Mutations in an antibody Fv against a Deinococcus antibiotic biosynthesis monooxygenase

The target is an antibiotic biosynthesis monooxygenase from Deinococcus (residues unprefixed): MVISLGYVTVPAEHHAQVSQMLSDLAARTRAEQGCLDYRVSHDLEVPGRFTLVETWNSVADMQTHLALPHIGPAVEALHALGARDLSVTAYEAGDPMTML

Starting Fv (heavy chain H: and light chain L:, each numbered sequentially): VH: QVQLQQSDAELVKPGASVKISCKASGYTFDAAIMHWVKQKPEQGLEWIGYIFLSSGPTKYNEKFKGKATLTADKSSSTAYMQLNSLTSEDSAVYFCKMWFLDYWGQGTTLTVSS VL: DIVMTQSQKFMSTSLGNRVSVTCKASQNIGTNVAWFQQKPGQSPKTLIYSASIRYSGVPDRFTGSGSGTDFTLTINNVQSEDLAEYFCQQYHSYPTTFGGGTKLEIK

Structure prediction before any mutation:
């Protein structure tokens, strides 16, 4: 299992547009092979900061996702809208434990 | 700044094989993906496939399965495309492209002539 | 496979005019379209992506529009350096596919 944490911050004038773009991307991504979940959230403390939480069956499934033809253009579109601090980091995760 | 440098033009006979290289520089992320595109005069552009410059999945356009073989050498940041059993239909300009906009190689012209 | 159709293979115009290049997808692809300019002997260069977003350094006279299946690249105030071939590309799904191209000549 792979857990991925992504972050991006955008200017105030683009918050609504980027929210819609990321919502649409998340919905499409959840239908992909090996995507267990894909969620996008607003940061409660940093205006215009989004967090992406992703879970994937394998690194190979996540790599296949990153190679999809719309992903590069989506990243470029974020940059054109003033995105900064864009990062995505993947971690290999052990067995899940139920903590609540 | 990403830069992509392709190998020189090739003139080859039918039935031969050729291996075109594309060396990438100026990128810093682990998931770099190289795409290959064929362009024939007057016939437009066709996507051949992609390969990760490190280990990762490879994907081919079904049309090019068996014709093209994509490989990469991570240590030199170089992608390769081998074309087998060449015919005149393989005469084209071949581009490598990093999968963010406007990172194209300069093109490699392949001429298959008897 | 998604077919991208550019119905006009050749267009002729005069300096300063407005020209529109059209591209039609065989299915709904949202805004997953890029437009490229290619001059003889050169690599393609991106003009527009996401149907309407200009790539960095592209003059404002290039605009893109459309969604779903019908897409348009508009060149306002055509300049002599705009003599080129123009391609659309869909990146909705693999295999990614290109339109057949539209050659623009300037009288």
């Amino acid at each position: 299992m792979v857990i991925s944490l992504g972050y991006v911050t955008v200017p105030a004038e683009h918050h609504a547009q980027v929210s819609q773009m990321l919502s649409d991307l998340a919905a499409r991504t959840r239908a992909e092979q090996g995507c267990l979940d894909y969620r996008v959230s607003h940061d409660l403390e940093v205006p215009g900061r989004f967090t992406l939480v992703e879970t994937w069956n394998s690194v190979a499934d996540m790599q296949t996702h990153l190679a999809l033809p719309h992903i590069g253009p989506a990243v470029e579109a974020l940059h054109a809208l003033g995105a900064r601090d864009l990062s995505v980091t993947a971690y290999e995760a052990g067995d899940p434990m139920t903590m609540l | 700044q990403v830069q992509l440098q392709q190998s020189d033009a090739e003139l080859v006979k039918p039935g031969a094989s050729v291996k075109i290289s594309c060396k990438a520089s100026g990128y810093t992320f682990d998931a770099a993906i190289m795409h290959w595109v064929k362009q024939k005069p007057e016939q437009g552009l066709e996507w051949i496939g992609y390969i990760f410059l490190s280990s990762g999945p490879t994907k081919y356009n079904e049309k090019f399965k068996g014709k093209a073989t994509l490989t990469a050498d991570k240590s030199s940041s170089t992608a390769y495309m081998q074309l087998n059993s060449l015919t005149s239909e393989d005469s084209a300009v071949y581009f490598c492209k990093m999968w963010f906009l406007d990172y194209w190689g300069q093109g490699t012209t392949l001429t298959v002539s008897s | 496979d998604i077919v991208m159709t550019q119905s006009q293979k050749f267009m002729s115009t005069s300096l300063g005019n407005r020209v529109s290049v059209t591209c039609k997808a065989s299915q709904n692809i949202g805004t997953n379209v890029a437009w490229f300019q290619q001059k003889p002997g050169q690599s393609p260069k991106t003009l527009i992506y996401s149907a309407s977003i200009r790539y960095s350094g592209v003059p404002d006279r290039f605009t893109g529009s459309g969604s779903g299946t019908d897409f348009t690249l508009t060149i306002n105030n055509v300049q002599s350096e705009d003599l080129a071939e123009y391609f659309c590309q869909q990146y909705h799904s693999y295999p990614t596919t290109f339109g057949g191209g539209t050659k623009l000549e300037i009288k």

All structures and effects on binding described here are computed predictions, not laboratory measurements.

The first trial makes H:P57M in CDR-H2, where the proline rests against Gln63. For this variant, we'd expect weaker binding than for the parent, the best design so far. Methionine still reaches Gln63, but the hydrogen bond from the H:Ser55 backbone to that residue disappears. A long, flexible side chain may let the loop settle less favorably.

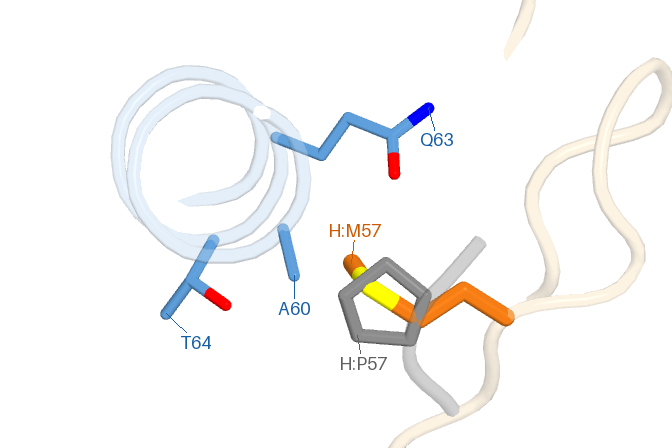
H:P57M near Ala60, Gln63 and Thr64, with the old side chain in gray, the new one in orange and target residues in blue. These views use one predicted model apiece and draw its polar contacts as dashes; the description keeps to bonds found in a majority of the models.

The next trial combines H:G56N in CDR-H2 with L:Y94L in CDR-L3. The glycine only grazes Gln63, while the tyrosine lies along Ala67, Leu68 and Pro69 and hydrogen-bonds to the Ala67 backbone. The predicted outcome for binding is a steep decline. Leucine keeps only Pro69, asparagine finds no lasting partner, H:Ser55 and H:Pro57 release Gln63, and L:Thr96 leaves Pro69. Losing the tyrosine's ring and hydroxyl is a plausible cause, as is losing glycine's backbone freedom.

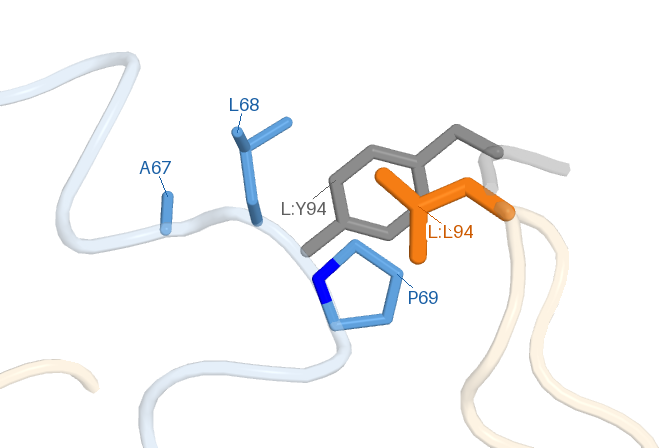
L:Y94L beside Ala67, Leu68 and Pro69.

H:Y50R replaces a CDR-H2 tyrosine that sits against Ala67. The takeaway is that modelled binding deteriorates. Arginine only brushes Ala67, and H:Ser55 and H:Pro57 lose their hold on Gln63. A charged, flexible side chain probably covers alanine's methyl group less well than a ring does.

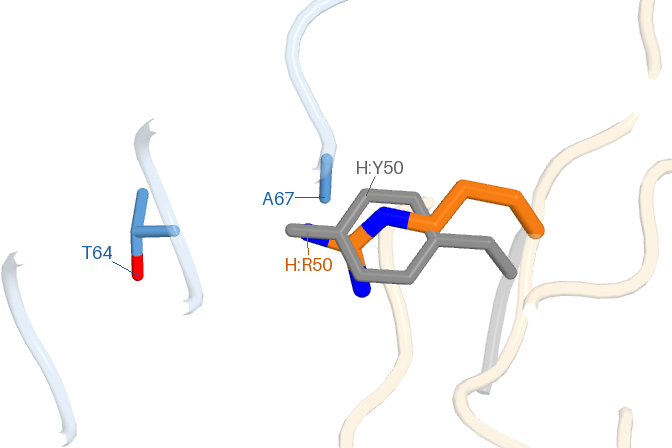
H:Y50R with target residues Thr64 and Ala67.

H:Y50D swaps the same ring over Ala67 for a short acid. Against the parent, this variant loses on predicted affinity. Aspartate hardly reaches Ala67, and both the H:Ser55 bond to Gln63 and the L:Thr96 contact with Pro69 go. Since either charge does worse here, the missing aromatic surface is the likely problem.

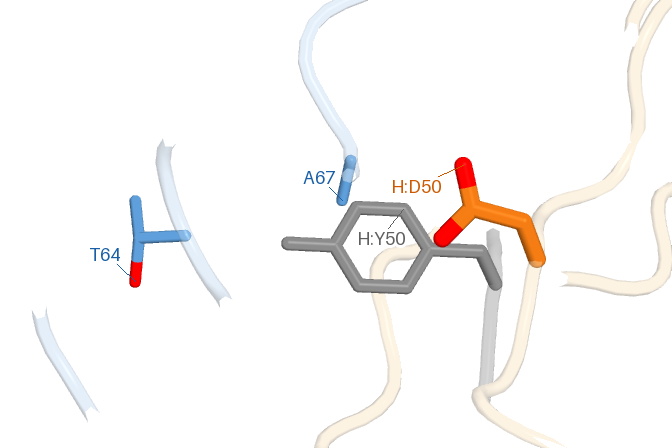
H:Y50D with target residues Thr64 and Ala67.

H:S55N alters the CDR-H2 serine whose backbone hydrogen-bonds to Gln63. The computed effect on binding is neutral, and the parent stays. Asparagine makes no persistent contact with the target, which suggests that this hydrogen bond contributes little by itself.

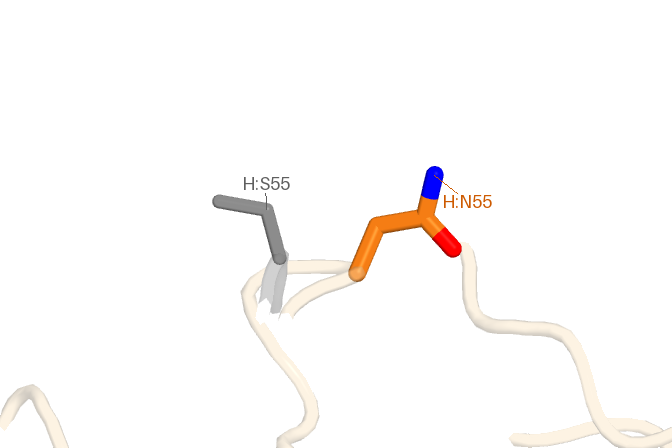
H:S55N, with no target residue near enough to be drawn.

H:F100T in CDR-H3 is tried together with L:Y94M. The phenylalanine contacts Val75, and the tyrosine spans Ala67 to Pro69. For this pair, we'd expect binding to be much weaker than the parent's. Threonine merely skims Gly72 and Glu76, and methionine retains only Pro69. H:Leu101 gains a backbone hydrogen bond to Glu76, but H:Ser55 loses Gln63 and L:Thr96 loses Pro69. Removing aromatic surface probably explains the drop, though the cost cannot be divided between the mutations.

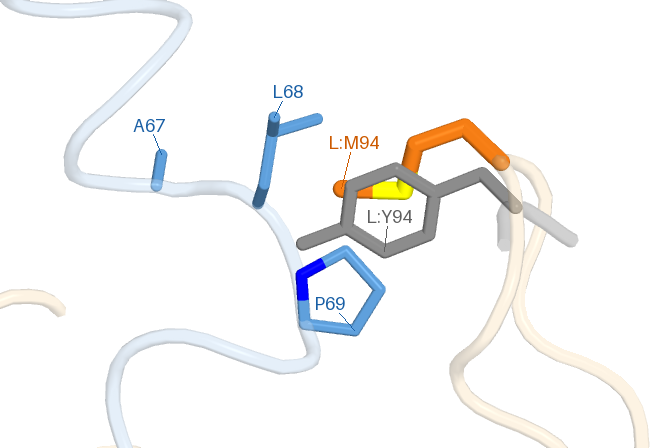
L:Y94M beside Ala67, Leu68 and Pro69.

H:A31I enlarges a CDR-H1 alanine in glancing contact with Leu66. The predicted outcome is no change in binding, and the mutation is not kept. Isoleucine forms no stable contact, so its added hydrophobic bulk apparently falls outside the interface.

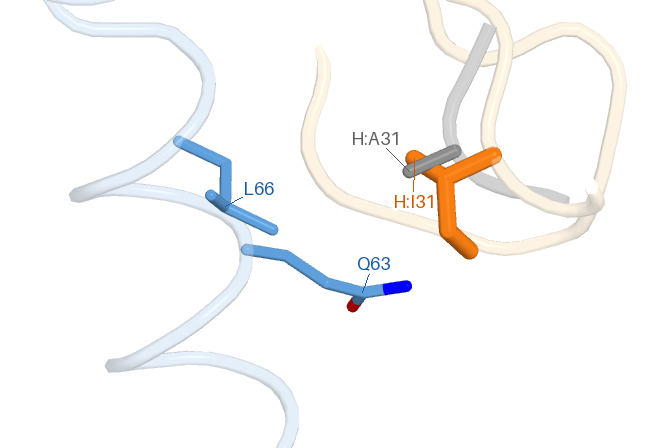
H:A31I near Gln63 and Leu66.

L:I53K puts a charge in CDR-L2, in place of an isoleucine that leans on Ala77. The takeaway is that predicted binding deteriorates sharply. No reliable arrangement of the complex emerges, so there are no new contacts to interpret. One possibility is that the nonpolar patch around Ala77 cannot accommodate a charged group.

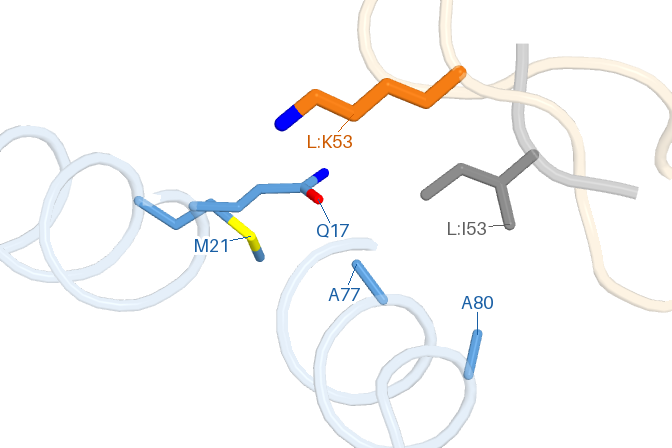
L:I53K with Gln17, Met21, Ala77 and Ala80.

L:Y91N shrinks a CDR-L3 tyrosine that presses on Pro69, His70 and Pro73 and shares a backbone-to-backbone hydrogen bond with His70. Against the parent, the variant wins on predicted affinity by a wide margin and becomes the new parent. Asparagine keeps the proline contacts, while H:Ile33 reaches Leu66, H:Trp99 reaches Pro73, and H:Lys97 forms a salt bridge with Glu76. The His70 contacts drop away, as do the hydrogen bonds from L:Tyr49 to Glu76 and L:His92 to Arg28 and the L:Thr96 contact with Pro69. The smaller side chain may let the target seat closer to the heavy chain.

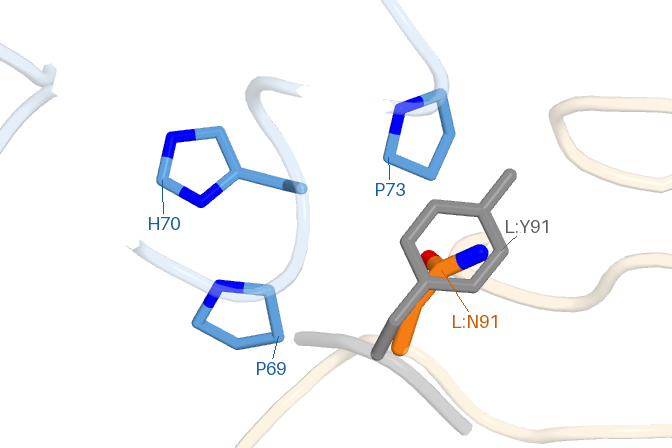
L:Y91N beside Pro69, His70 and Pro73.

H:W99H changes a CDR-H3 tryptophan that now covers Pro69, Gly72 and Pro73 and hydrogen-bonds to the Leu66 backbone. The modelled effect on binding is neutral, so tryptophan stays. Histidine bonds to the backbones of Leu66 and Gly72 and lies against Ala67 and Gly72, and L:His92 regains Arg28. The proline contacts and the H:Lys97 salt bridge are lost, but so is a close approach between the negative charges of H:Asp102 and Glu76. These gains and losses seem to cancel.

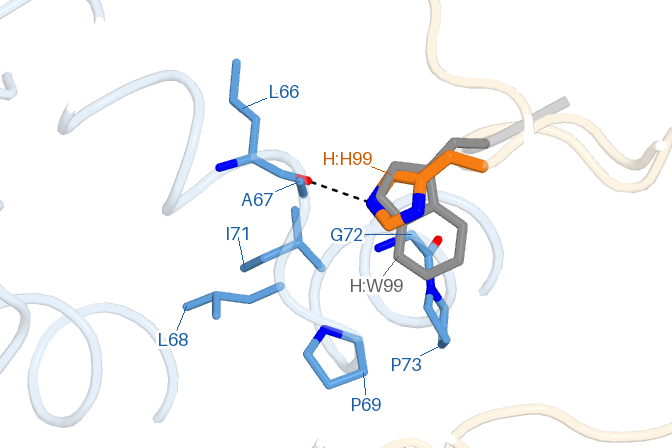
H:W99H among Leu66, Ala67, Pro69, Gly72 and Pro73.

H:F52W enlarges the CDR-H2 ring that sits on Gln63 and Ala67. For this variant, we'd expect binding to be weaker than the parent's. Tryptophan keeps Gln63 but trades Ala67 for Leu66, which H:Ile33 no longer contacts. Glu76 also parts from H:Lys97 and H:Asp102. The larger ring may push the target out of its closer fit with the heavy chain.

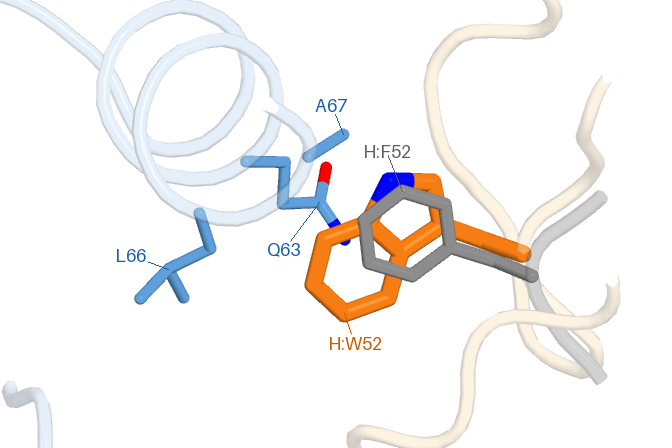
H:F52W next to Gln63, Leu66 and Ala67.

L:N32D in CDR-L1 comes with L:H92Y in CDR-L3. Both old residues lightly touch Arg28, with the asparagine also grazing His70 and the histidine Pro69. The predicted outcome for binding is an improvement, and both mutations are carried forward. Aspartate forms a salt bridge with Arg28, tyrosine stays as peripheral as histidine was, and L:Asn91 slips off Pro69. The new charge pair is the likeliest reason, although neither mutation is tested alone.

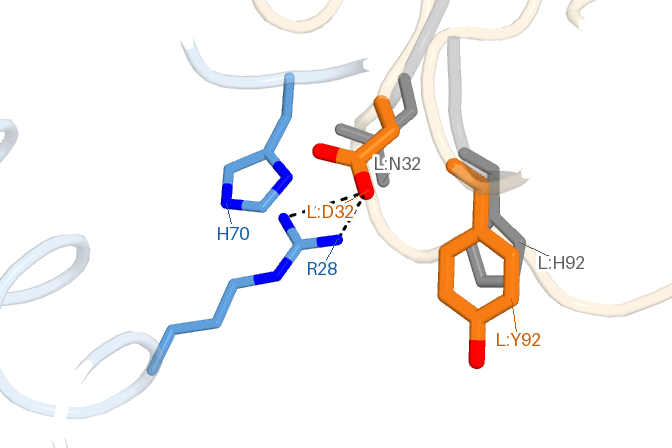
L:N32D and L:H92Y with Arg28 and His70.

L:Y55K replaces a CDR-L2 tyrosine lying against Glu76. The takeaway is that computed binding improves, making this variant the parent. Lysine itself only brushes Ala80 and forms no salt bridge with the target. The gains are in CDR-H3, where H:Phe100 meets Ile71 and H:Asp102 settles against Glu76 with a backbone hydrogen bond. Removing the ring may make room for that loop, and a positive charge may ease the crowding of acids.

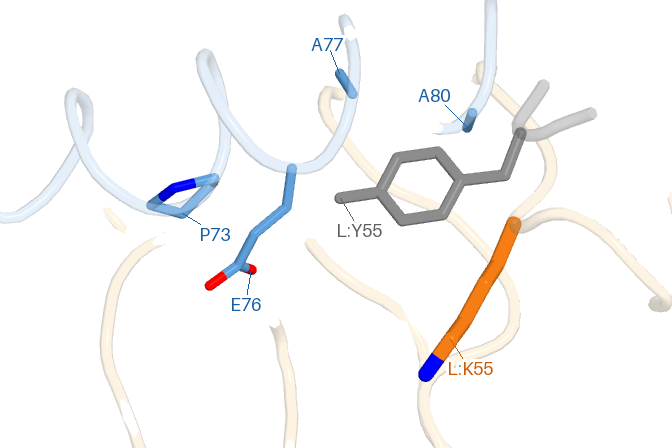
L:Y55K near Pro73, Glu76, Ala77 and Ala80.

H:P57L returns to the proline that rests on Gln63. The variant ties with the parent on predicted affinity and is set aside. Leucine makes only faint contact with Gln63, and the H:Ser55 hydrogen bond goes. The contacts do not explain why leucine is tolerated when methionine is not, though the parents differ.

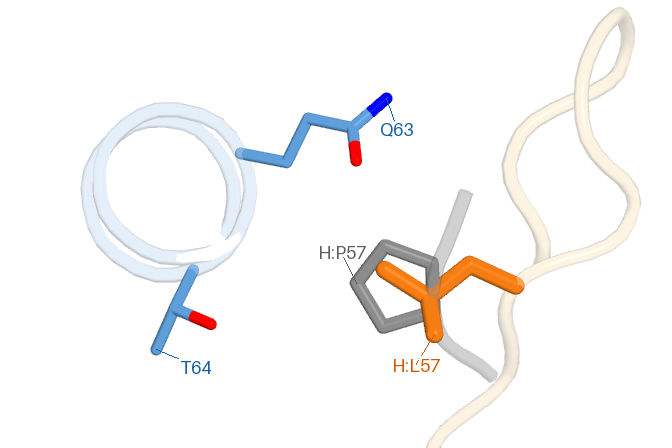
H:P57L near Gln63 and Thr64.

H:S55T is paired with L:S93G in CDR-L3. The heavy-chain serine bonds to Gln63 through its backbone, and the light-chain serine just reaches Pro69. The expected effect on binding is neutral, and neither mutation is kept. Threonine preserves the bond and glycine the faint contact, suggesting that neither serine side chain matters much.

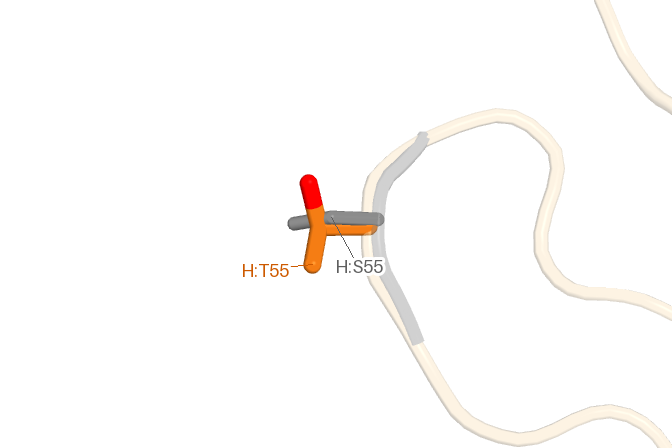
H:S55T, with no target residue within drawing distance.

H:W99H is tried again, now with L:S93E. The tryptophan bonds to the Leu66 backbone and covers Pro69, Gly72 and Pro73, while the serine skims Pro69. We'd expect binding on par with the parent's, so the parent stands. Histidine keeps the Leu66 bond and contacts Ala67 and Gly72, glutamate stays marginal, and L:Tyr49 picks up Pro73. Glu76 loses its salt bridge with H:Lys97 and its hydrogen bonds with H:Phe100 and H:Asp102. Either the new packing compensates or those polar links add little overall.

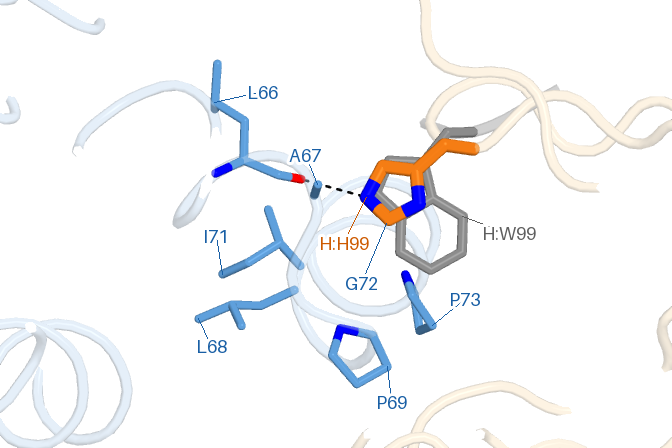
H:W99H with the target stretch from Leu66 to Pro73.

H:L101F and H:D102P change adjacent CDR-H3 residues. The leucine grazes Glu76 and His79, and the aspartate contacts Glu76 and bonds to it through its backbone despite their like charges. The modelled outcome is no change in binding, and the pair is not adopted. H:Phe101 now makes a backbone hydrogen bond to Glu76, proline rests against that glutamate, and L:Tyr49 bonds to it too. H:Phe100 loses Ile71 and its own bond to Glu76, which may offset the relief of charge repulsion.

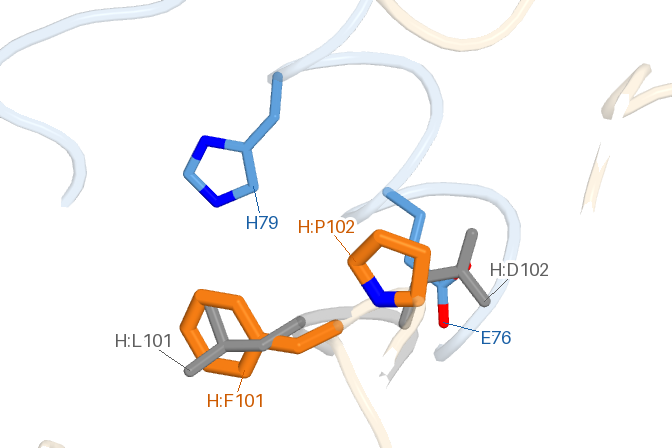
H:L101F and H:D102P beside Glu76 and His79.

The best design overall carries L:N32D, L:Y55K, L:Y91N and L:H92Y with an unchanged heavy chain. It is predicted to bind far better than the starting Fv, and its interface is modelled with confidence.

Final Fv: VH: QVQLQQSDAELVKPGASVKISCKASGYTFDAAIMHWVKQKPEQGLEWIGYIFLSSGPTKYNEKFKGKATLTADKSSSTAYMQLNSLTSEDSAVYFCKMWFLDYWGQGTTLTVSS VL: DIVMTQSQKFMSTSLGNRVSVTCKASQNIGTDVAWFQQKPGQSPKTLIYSASIRKSGVPDRFTGSGSGTDFTLTINNVQSEDLAEYFCQQNYSYPTTFGGGTKLEIK

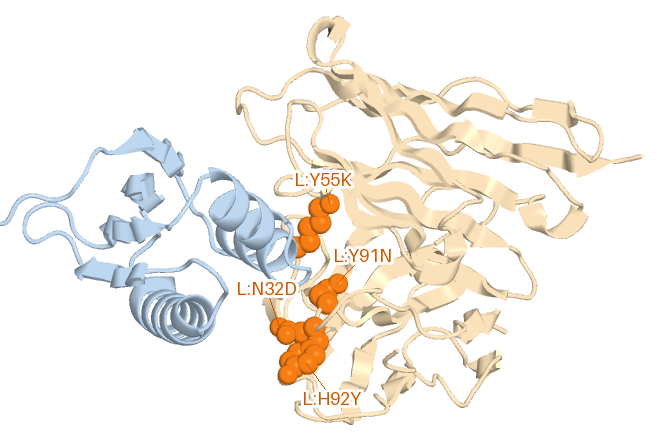
The final complex, with the target in pale blue, the binder in pale orange and side chains that differ from the start as orange spheres.

For this target, the predictions favor aromatic and other nonpolar side chains over the stretch from Leu66 to Val75. H:Ile33, H:Tyr50 and H:Phe52 gather around Ala67, and L:Tyr94 covers Ala67 to Pro69 while bonding to the target backbone. H:Phe100 lies across Leu66, Ile71, Gly72 and Val75. H:99 suits a ring that can donate a hydrogen bond, with histidine doing as well as tryptophan. Further along, L:Tyr49 covers Glu76, Ala77 and Ala80, and L:Ile53 fits the hydrophobic patch of Met21, Ala77 and Leu81.

They also favor giving up a ring where that appears to let the heavy chain engage. Lysine is preferred to tyrosine at L:55, and so is asparagine at L:91, which in the final model contacts Pro69 and Pro73 and again has the backbone bond to His70. An acid at L:32 complements Arg28, and H:Lys97 pairs with Glu76, although some variants lose the latter bridge at no predicted cost.

The predictions argue against a charge at H:50, lysine at L:53, tryptophan at H:52 and, in the starting Fv, methionine at H:57. Replacing L:Tyr94 also looks risky, though that evidence comes only from paired mutations that remove H:Gly56 or H:Phe100 as well. The substitutions tried at H:31, H:55 and L:93 make little difference to predicted binding.